The binder covers a patch of the large ribosomal subunit protein bL9 from Candidatus Coatesbacteria where a helix lies beside a loop. The helix presents isoleucines among charged side chains, and the loop contributes a glycine, a histidine and a lysine. The binder is a 94-residue helical miniprotein. Every structure and binding outcome described here comes from computation, and none has been measured.

Target sequence: MNVILIQDVDKLGKRGDVVTVSDGYARNYLLPRKMAKRATPSNIEAYKREAHLEEKRAQKQIERAKIIRDGLRDVVLNFKMKAGDDGKLFGSITTKDISEELANLGHKIDKHRIKLYEPIRNTGSYNVEVELAGDIRVTLPVIVVKE

Starting binder sequence: SDGEMSEEERERLARVRAAAEEVDDYLTDPSIPLAARILIAFLDEALDEMAASGATSEQWREAESLAERIIRILRGRSPEAADDFREILRLLRS

Computed backbone of the complex, before any changes:
Amino acid sequence: MNVILIQDVDKLGKRGDVVTVSDGYARNYLLPRKMAKRATPSNIEAYKREAHLEEKRAQKQIERAKIIRDGLRDVVLNFKMKAGDDGKLFGSITTKDISEELANLGHKIDKHRIKLYEPIRNTGSYNVEVELAGDIRVTLPVIVVKE
Amino acid sequence: SDGEMSEEERERLARVRAAAEEVDDYLTDPSIPLAARILIAFLDEALDEMAASGATSEQWREAESLAERIIRILRGRSPEAADDFREILRLLRS
């Protein structure tokens, strides 16, 4: 029986391969576990269409991320915070606070894309990384000054 | 239902997304101002999120706001592109 693999299968092939297997192996293992489909012309064409759409979506996400990165390249975030004379903030600056400030500047960046090792608790200058898609990243300067 | 779109909303979103897809090349077009290309990227992302998880009234309004801002940037610089986003805005409001 000819089957198209819809996932990688050890010692048999990779996702998208059309392989010949025994009817028993197909009917009793691969097909019931949804690890493969019968390699009909219809199933092969459906797989190819879905694989093409996945690639197109991934490429579109990368292109969007590059555009967003370029828009963020010159952004500097400024926070004016209540602090003691030693520079310790009365509170802290979190990824939520950074996300909200970016939104105020017209950049909608979800807080989980903002990489902050720990909340900022002191005045100073910080470099905060934003992960966009794939390997696309941008570093944002964050300046925290005493009110 | 919670977060489920009606069939009418689903069809409207599909029409909007198809129109946005027809002008995808603006994202990488150097004749389009960077400020507009950034907003186009956010609009496309918002439309994908609405399609994936259902669309709230706030998400529809956000998409309209993005389209209006794109038009405002383009109308004096790229009139043909501005017209394409006016069509997208019309579909968002339908």
């Amino acid at each position: 029986m000819n089957v198209i693999l819809i996932q990688d299968v050890d010692k048999l092939g990779k996702r998208g391969d059309v392989v010949t297997v025994s009817d028993g192996y197909a009917r009793n293992y691969l097909l019931p576990r949804k690890m493969a489909k019968r390699a009909t012309p219809s199933n092969i064409e459906a797989y190819k269409r879905e694989a093409h759409l996945e690639e197109k979506r991934a490429q579109k996400q990368i292109e969007r991320a590059k555009i967003i990165r370029d828009g963020l390249r010159d952004v500097v975030l400024n926070f004016k915070m209540k602090a003691g004379d030693d520079g310790k903030l009365f509170g802290s600056i979190t990824t939520k606070d950074i996300s909200e400030e970016l939104a105020n500047l017209g950049h909608k960046i979800d807080k989980h894309r903002i990489k902050l090792y720990e909340p900022i608790r002191n005045t100073g200058s910080y470099n905060v990384e934003v992960e966009l898609a794939g390997d696309i990243r941008v570093t944002l300067p964050v300046i925290v000054v005493k009110e | 239902s919670d977060g489920e779109m009606s069939e009418e909303e689903r069809e409207r979103l599909a029409r909007v997304r198809a129109a946005a897809e027809e002008v995808d090349d603006y994202l990488t077009d150097p004749s389009i101002p960077l400020a507009a290309r950034i907003l186009i990227a956010f609009l496309d992302e918002a439309l994908d999120e609405m399609a994936a998880s259902g669309a709230t009234s706030e998400q529809w309004r956000e998409a309209e706001s993005l389209a209006e801002r794109i038009i405002r940037i383009l109308r004096g610089r790229s009139p043909e592109a501005a017209d394409d986003f006016r069509e997208i805005l019309r579909l968002l409001r339908s």

Each variant is built on the best design so far, called the baseline, and compared with it. All mutations are in the binder.

The first variant combines E21L and F42L. Glu21, in helix 1, forms a salt bridge with target Lys56, while Phe42, in helix 2, rests against target Ile68, His107 and Lys108. The variant shows reduced predicted binding and has no reliable pose. Losing a charge pair or shrinking an aromatic contact could each be responsible.

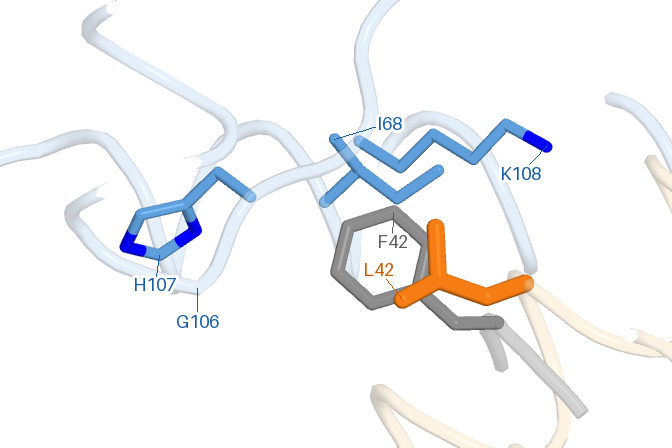
F42L near target Ile68, Gly106, His107 and Lys108, with the old side chain gray, the new one orange and the target's residues blue. Here and below, any dashes link polar atoms that lie close in one sampled model; the text follows the consensus of the predictions, so the two can differ.

D48Y and E62G replace two acids: Asp48 in helix 2, paired with target Arg64, and Glu62 in helix 3, paired with target Lys108. Predicted affinity decreases, and the binder cannot be placed with confidence. Neither replacement can form a salt bridge, and glycine may also loosen its helix.

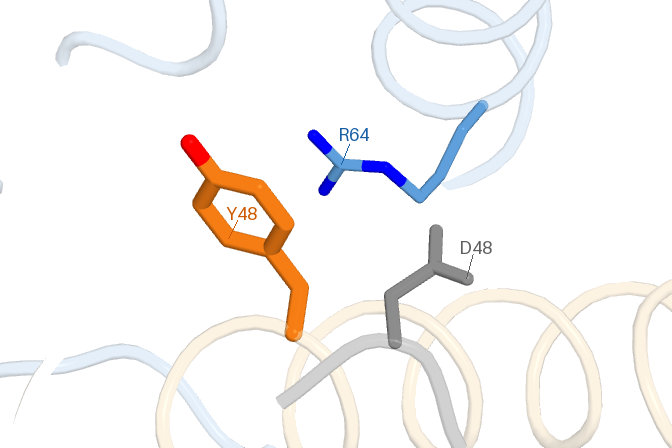
D48Y beside target Arg64.

F42W enlarges the ring lying on target Ile68, His107 and Lys108, and R69Y replaces a helix 3 arginine that grazes target Gly106. If both are introduced, binding is expected to weaken. No dependable pose emerges. Tryptophan may be too bulky here, but its effect cannot be separated from that of R69Y.

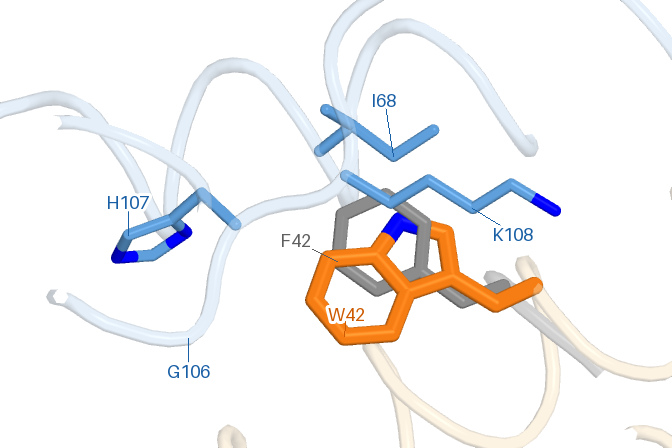
F42W with target Ile68, Gly106, His107 and Lys108.

I38V removes one carbon from a helix 2 residue that contacts target Ile67 and Gly71. The predicted verdict is a greatly improved binder, which becomes the baseline. Val38 keeps only the Ile67 contact. Elsewhere, binder Phe42 now reaches target Ile109, and binder Asp44 leaves target Lys60. The shorter side chain probably lets helix 2 settle closer to the target loop.

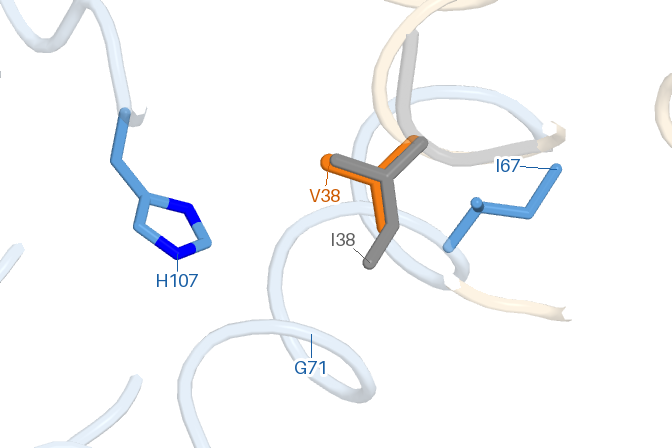
I38V with target Ile67, Gly71 and His107.

D48T changes the aspartate paired with target Arg64, this time alone. The variant shows weaker computed binding. Thr48 hardly reaches the arginine, which suggests that the negative charge matters and fits the earlier result with tyrosine.

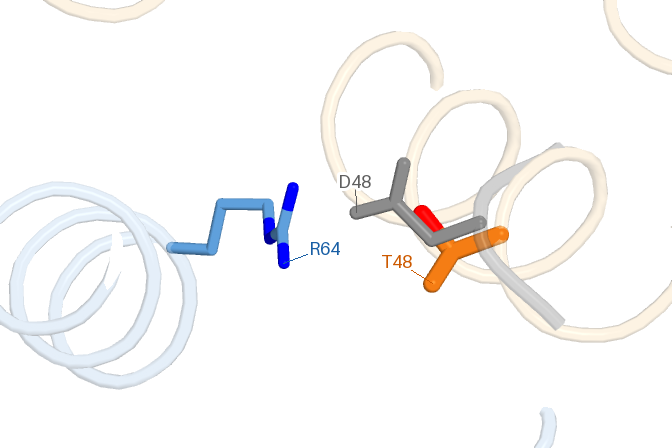
D48T beside target Arg64.

L27N alters a helix 1 leucine that lies against target Ile67. Modelled affinity falls sharply, and the pose becomes uncertain. Asparagine is close to leucine in size but polar, so the likely cost is a lost hydrophobic contact.

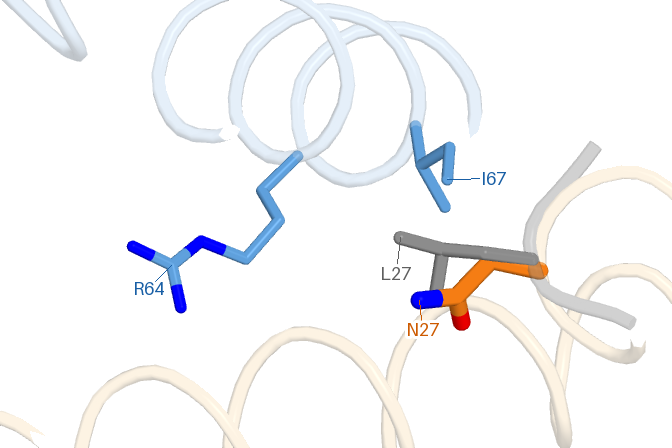
L27N near target Arg64 and Ile67.

D2N, in a loop at the binder's N-terminus, and L66F, in helix 3, change residues with no steady target contact. With both in place, binding is predicted to improve, and the pair joins the baseline. Asn2 still makes no lasting contact, whereas Phe66 lies against target Lys108. A ring can cover the hydrocarbon stem of lysine, making L66F the more plausible contributor, although it is not tested alone.

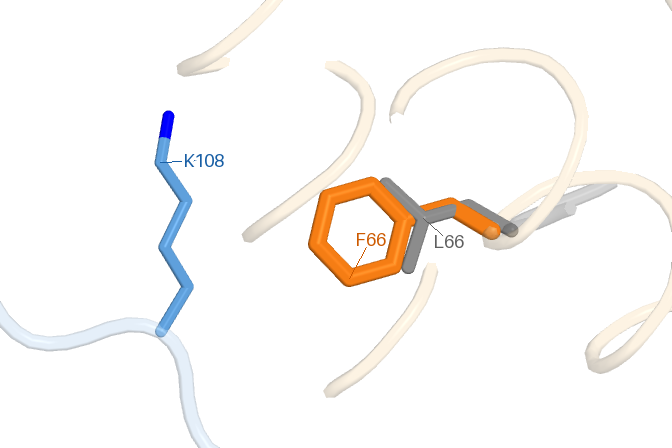
L66F beside target Lys108.

E45G changes a helix 2 glutamate paired with target Arg113, and F66Y adds a hydroxyl to the ring on target Lys108. The computed result is an impaired binder. Gly45 only brushes target Arg64, Tyr66 scarcely meets Lys108, and binder Glu49 loses its salt bridge to that lysine. Either mutation could account for the decline.

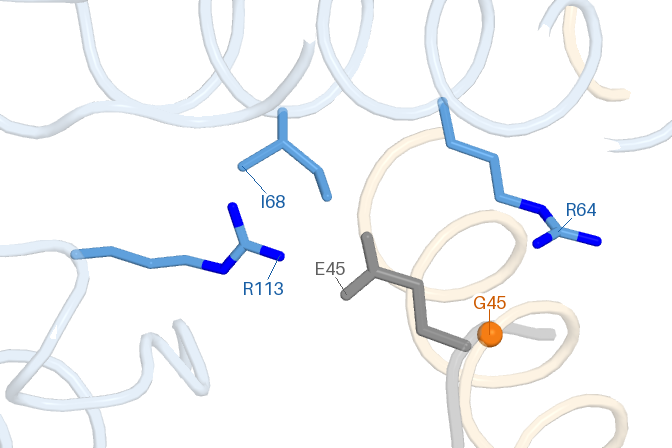
E45G with target Arg64, Ile68 and Arg113.

A46T replaces a helix 2 alanine that has no consistent contact with the target. The variant shows essentially unchanged predicted binding and is not kept. Thr46 does form a hydrogen bond to target Lys108, but such a bond may do little more than replace one with water.

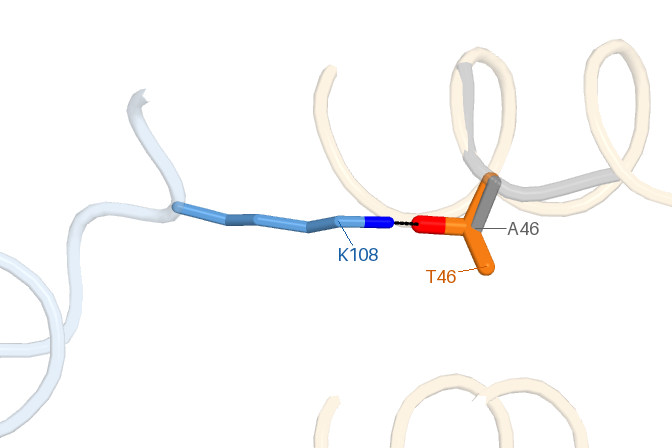
A46T beside target Lys108.

F42L now appears alone, at a position where phenylalanine touches target Ile68, His107, Lys108 and Ile109. Predicted affinity decreases relative to the baseline. Leu42 retains only Ile68, apparently lacking the reach and flat face needed to span helix and loop.

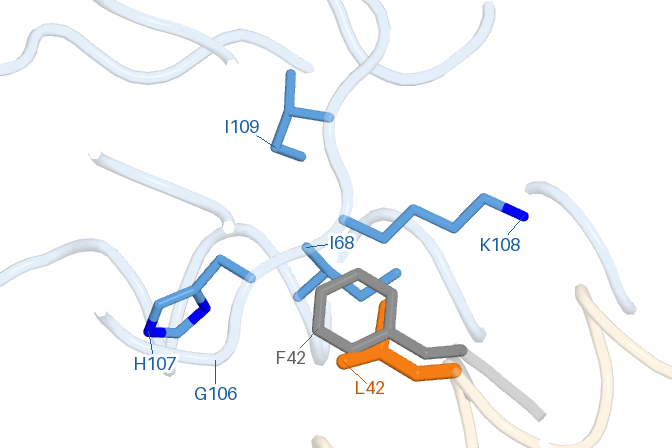
F42L with target Ile68, Gly106, His107, Lys108 and Ile109.

A41R replaces a helix 2 alanine that sits against target Arg64 and Ile68. If it is introduced, binding is expected to weaken greatly. The model gives no trustworthy pose. Arginine probably finds too little room and brings a positive charge next to the target's own.

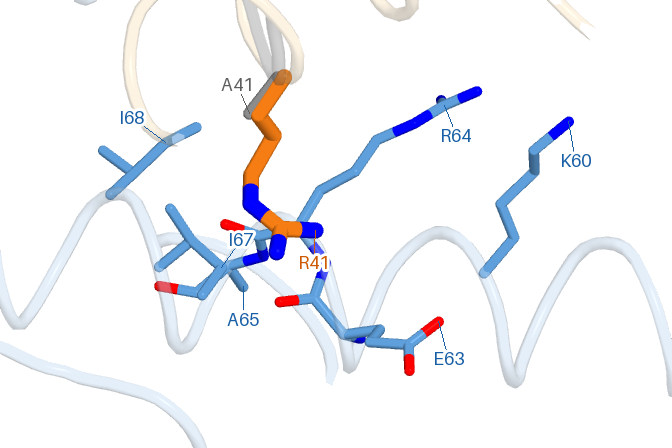
A41R laid onto the earlier design's pose, with target Lys60, Glu63, Arg64, Ala65, Ile67 and Ile68.

F42Y adds a hydroxyl to the ring spanning target Ile68 and the loop, while A46T again replaces the alanine that lacks a steady contact. The prediction is an improved binder, and both mutations enter the baseline. Tyr42 preserves the ring's contacts and adds a hydrogen bond to target His107, and Thr46 bonds to target Lys108. Because A46T alone made little difference, the gain probably comes from tyrosine, though the two may cooperate.

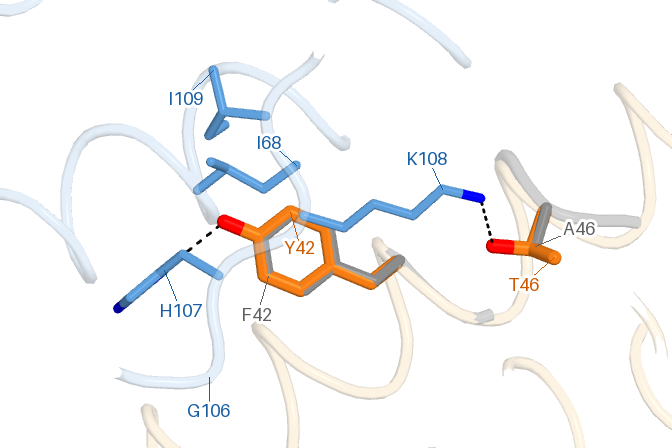
F42Y and A46T with target Ile68, Gly106, His107, Lys108 and Ile109.

R37E reverses the charge of a helix 2 residue that lightly touches target Ile67, and E62L replaces a glutamate paired with target Lys108. The variant shows much weaker predicted binding, with no well-defined pose. A salt bridge is necessarily lost, but the earlier contacts do little to explain so large a drop.

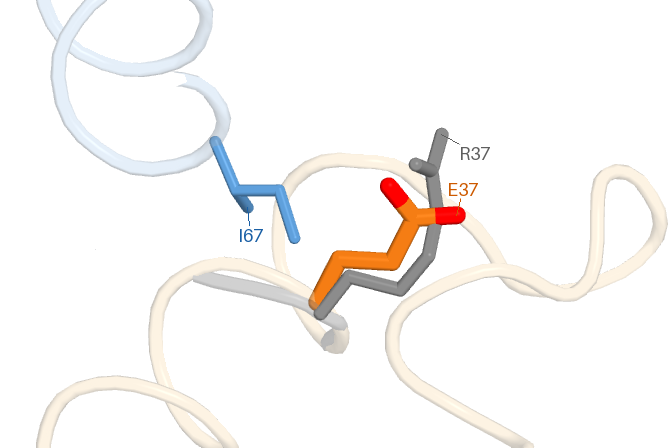
R37E laid onto the earlier design's pose, beside target Ile67.

L27Q changes the leucine on target Ile67, and A41G strips the methyl group that meets target Arg64 and Ile68. Computed affinity drops steeply, and no convincing pose remains. Glutamine may repeat the polarity problem of asparagine, while glycine gives up both packing and helix stability. Their shares of the loss are unknown.

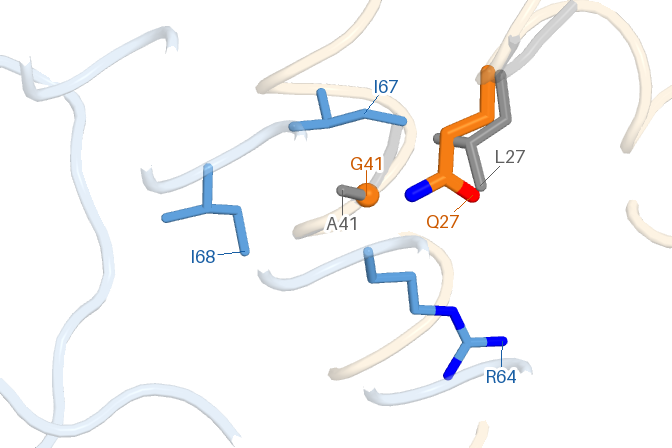
L27Q and A41G laid onto the earlier design's pose, with target Arg64, Ile67 and Ile68.

V38R puts a long, charged side chain in place of the valine on target Ile67. With this mutation, binding is predicted to weaken greatly. Arg38 leaves Ile67, lies against target His107 and forms a hydrogen bond to the backbone of target Gly106, a bond that binder Arg69 loses. It thus seems to trade hydrophobic packing for an interaction the binder already had.

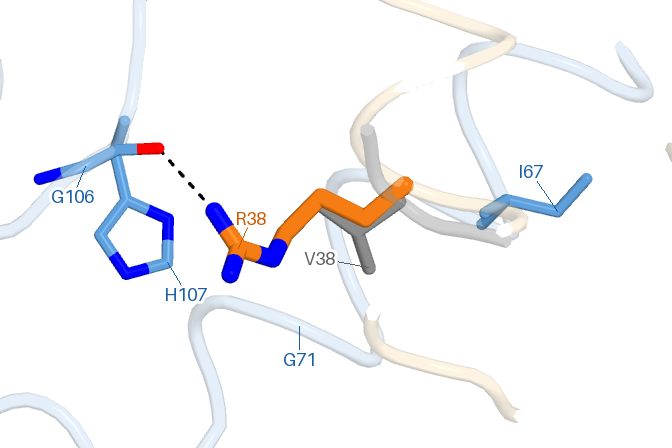
V38R with target Ile67, Gly71, Gly106 and His107.

L39M alters a helix 2 leucine that skims target Gly106, and E62P replaces the glutamate paired with target Lys108. The predicted verdict is an equivalent binder, so the baseline stands. Met39 touches Gly106 just as lightly, Pro62 has no steady contact, and binder Thr46 loses its bond to Lys108. Those polar contacts appear dispensable here, which hints that the earlier losses involving Glu62 had other causes.

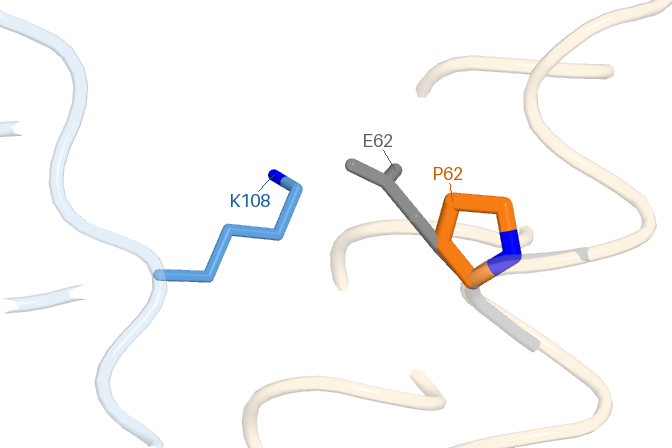
E62P near target Lys108.

V38Q and Y42E replace the valine on target Ile67 and the tyrosine spanning target Ile68 and the loop. The variant shows greatly reduced binding in the model and cannot be positioned reliably. Both mutations put polar groups against a largely nonpolar surface, and either might disrupt it.

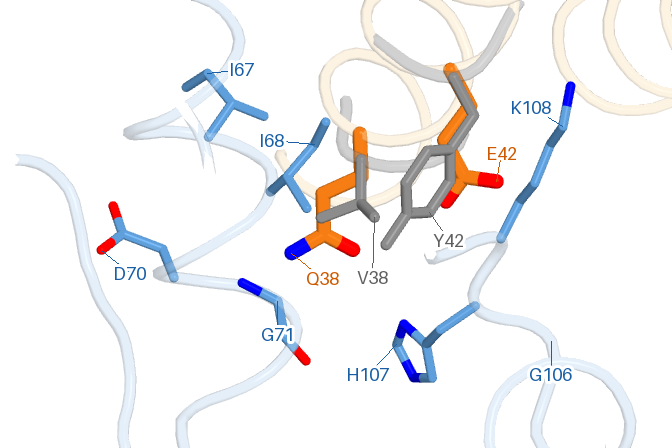
V38Q and Y42E with target Ile67, Ile68, Asp70, Gly71, Gly106, His107 and Lys108.

The best design overall carries D2N, I38V, F42Y, A46T and L66F. It is predicted to bind far better than the starting design, and its interface is modelled with confidence.

Final binder sequence: SNGEMSEEERERLARVRAAAEEVDDYLTDPSIPLAARVLIAYLDETLDEMAASGATSEQWREAESFAERIIRILRGRSPEAADDFREILRLLRS

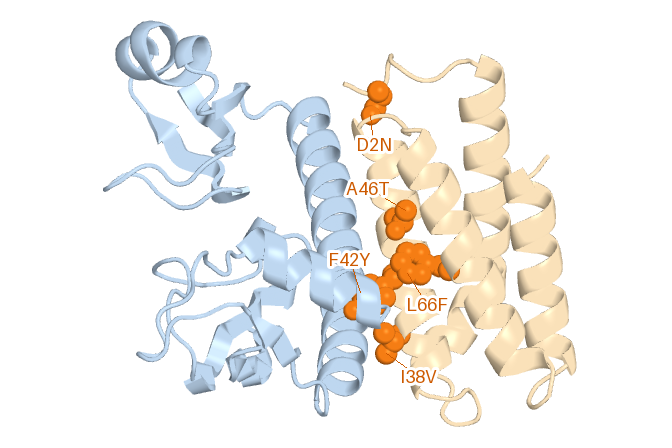
The final complex, with the target pale blue, the binder pale orange and the side chains that differ from the start as orange spheres.

For this target, the predictions favor a compact hydrophobic center over its Ile67 and Ile68. On the binder, that means leucine at 27, a small branched valine at 38 and alanine at 41. Position 42 does best with tyrosine, whose ring spans the target's helix and loop and whose hydroxyl can bond to target His107.

Around this center, the predictions favor an acid at binder position 48 facing target Arg64, and probably phenylalanine at 66 against target Lys108. Binder Glu49 also pairs with that lysine, and binder Arg69 bonds to the backbone of target Gly106, though neither is tested alone. The further polar contacts from binder Thr46 and Glu62 seem to add little. The changes to avoid are polar residues at 27, long or charged ones at 38 and 41, and loss of the ring at 42 or the charge at 48.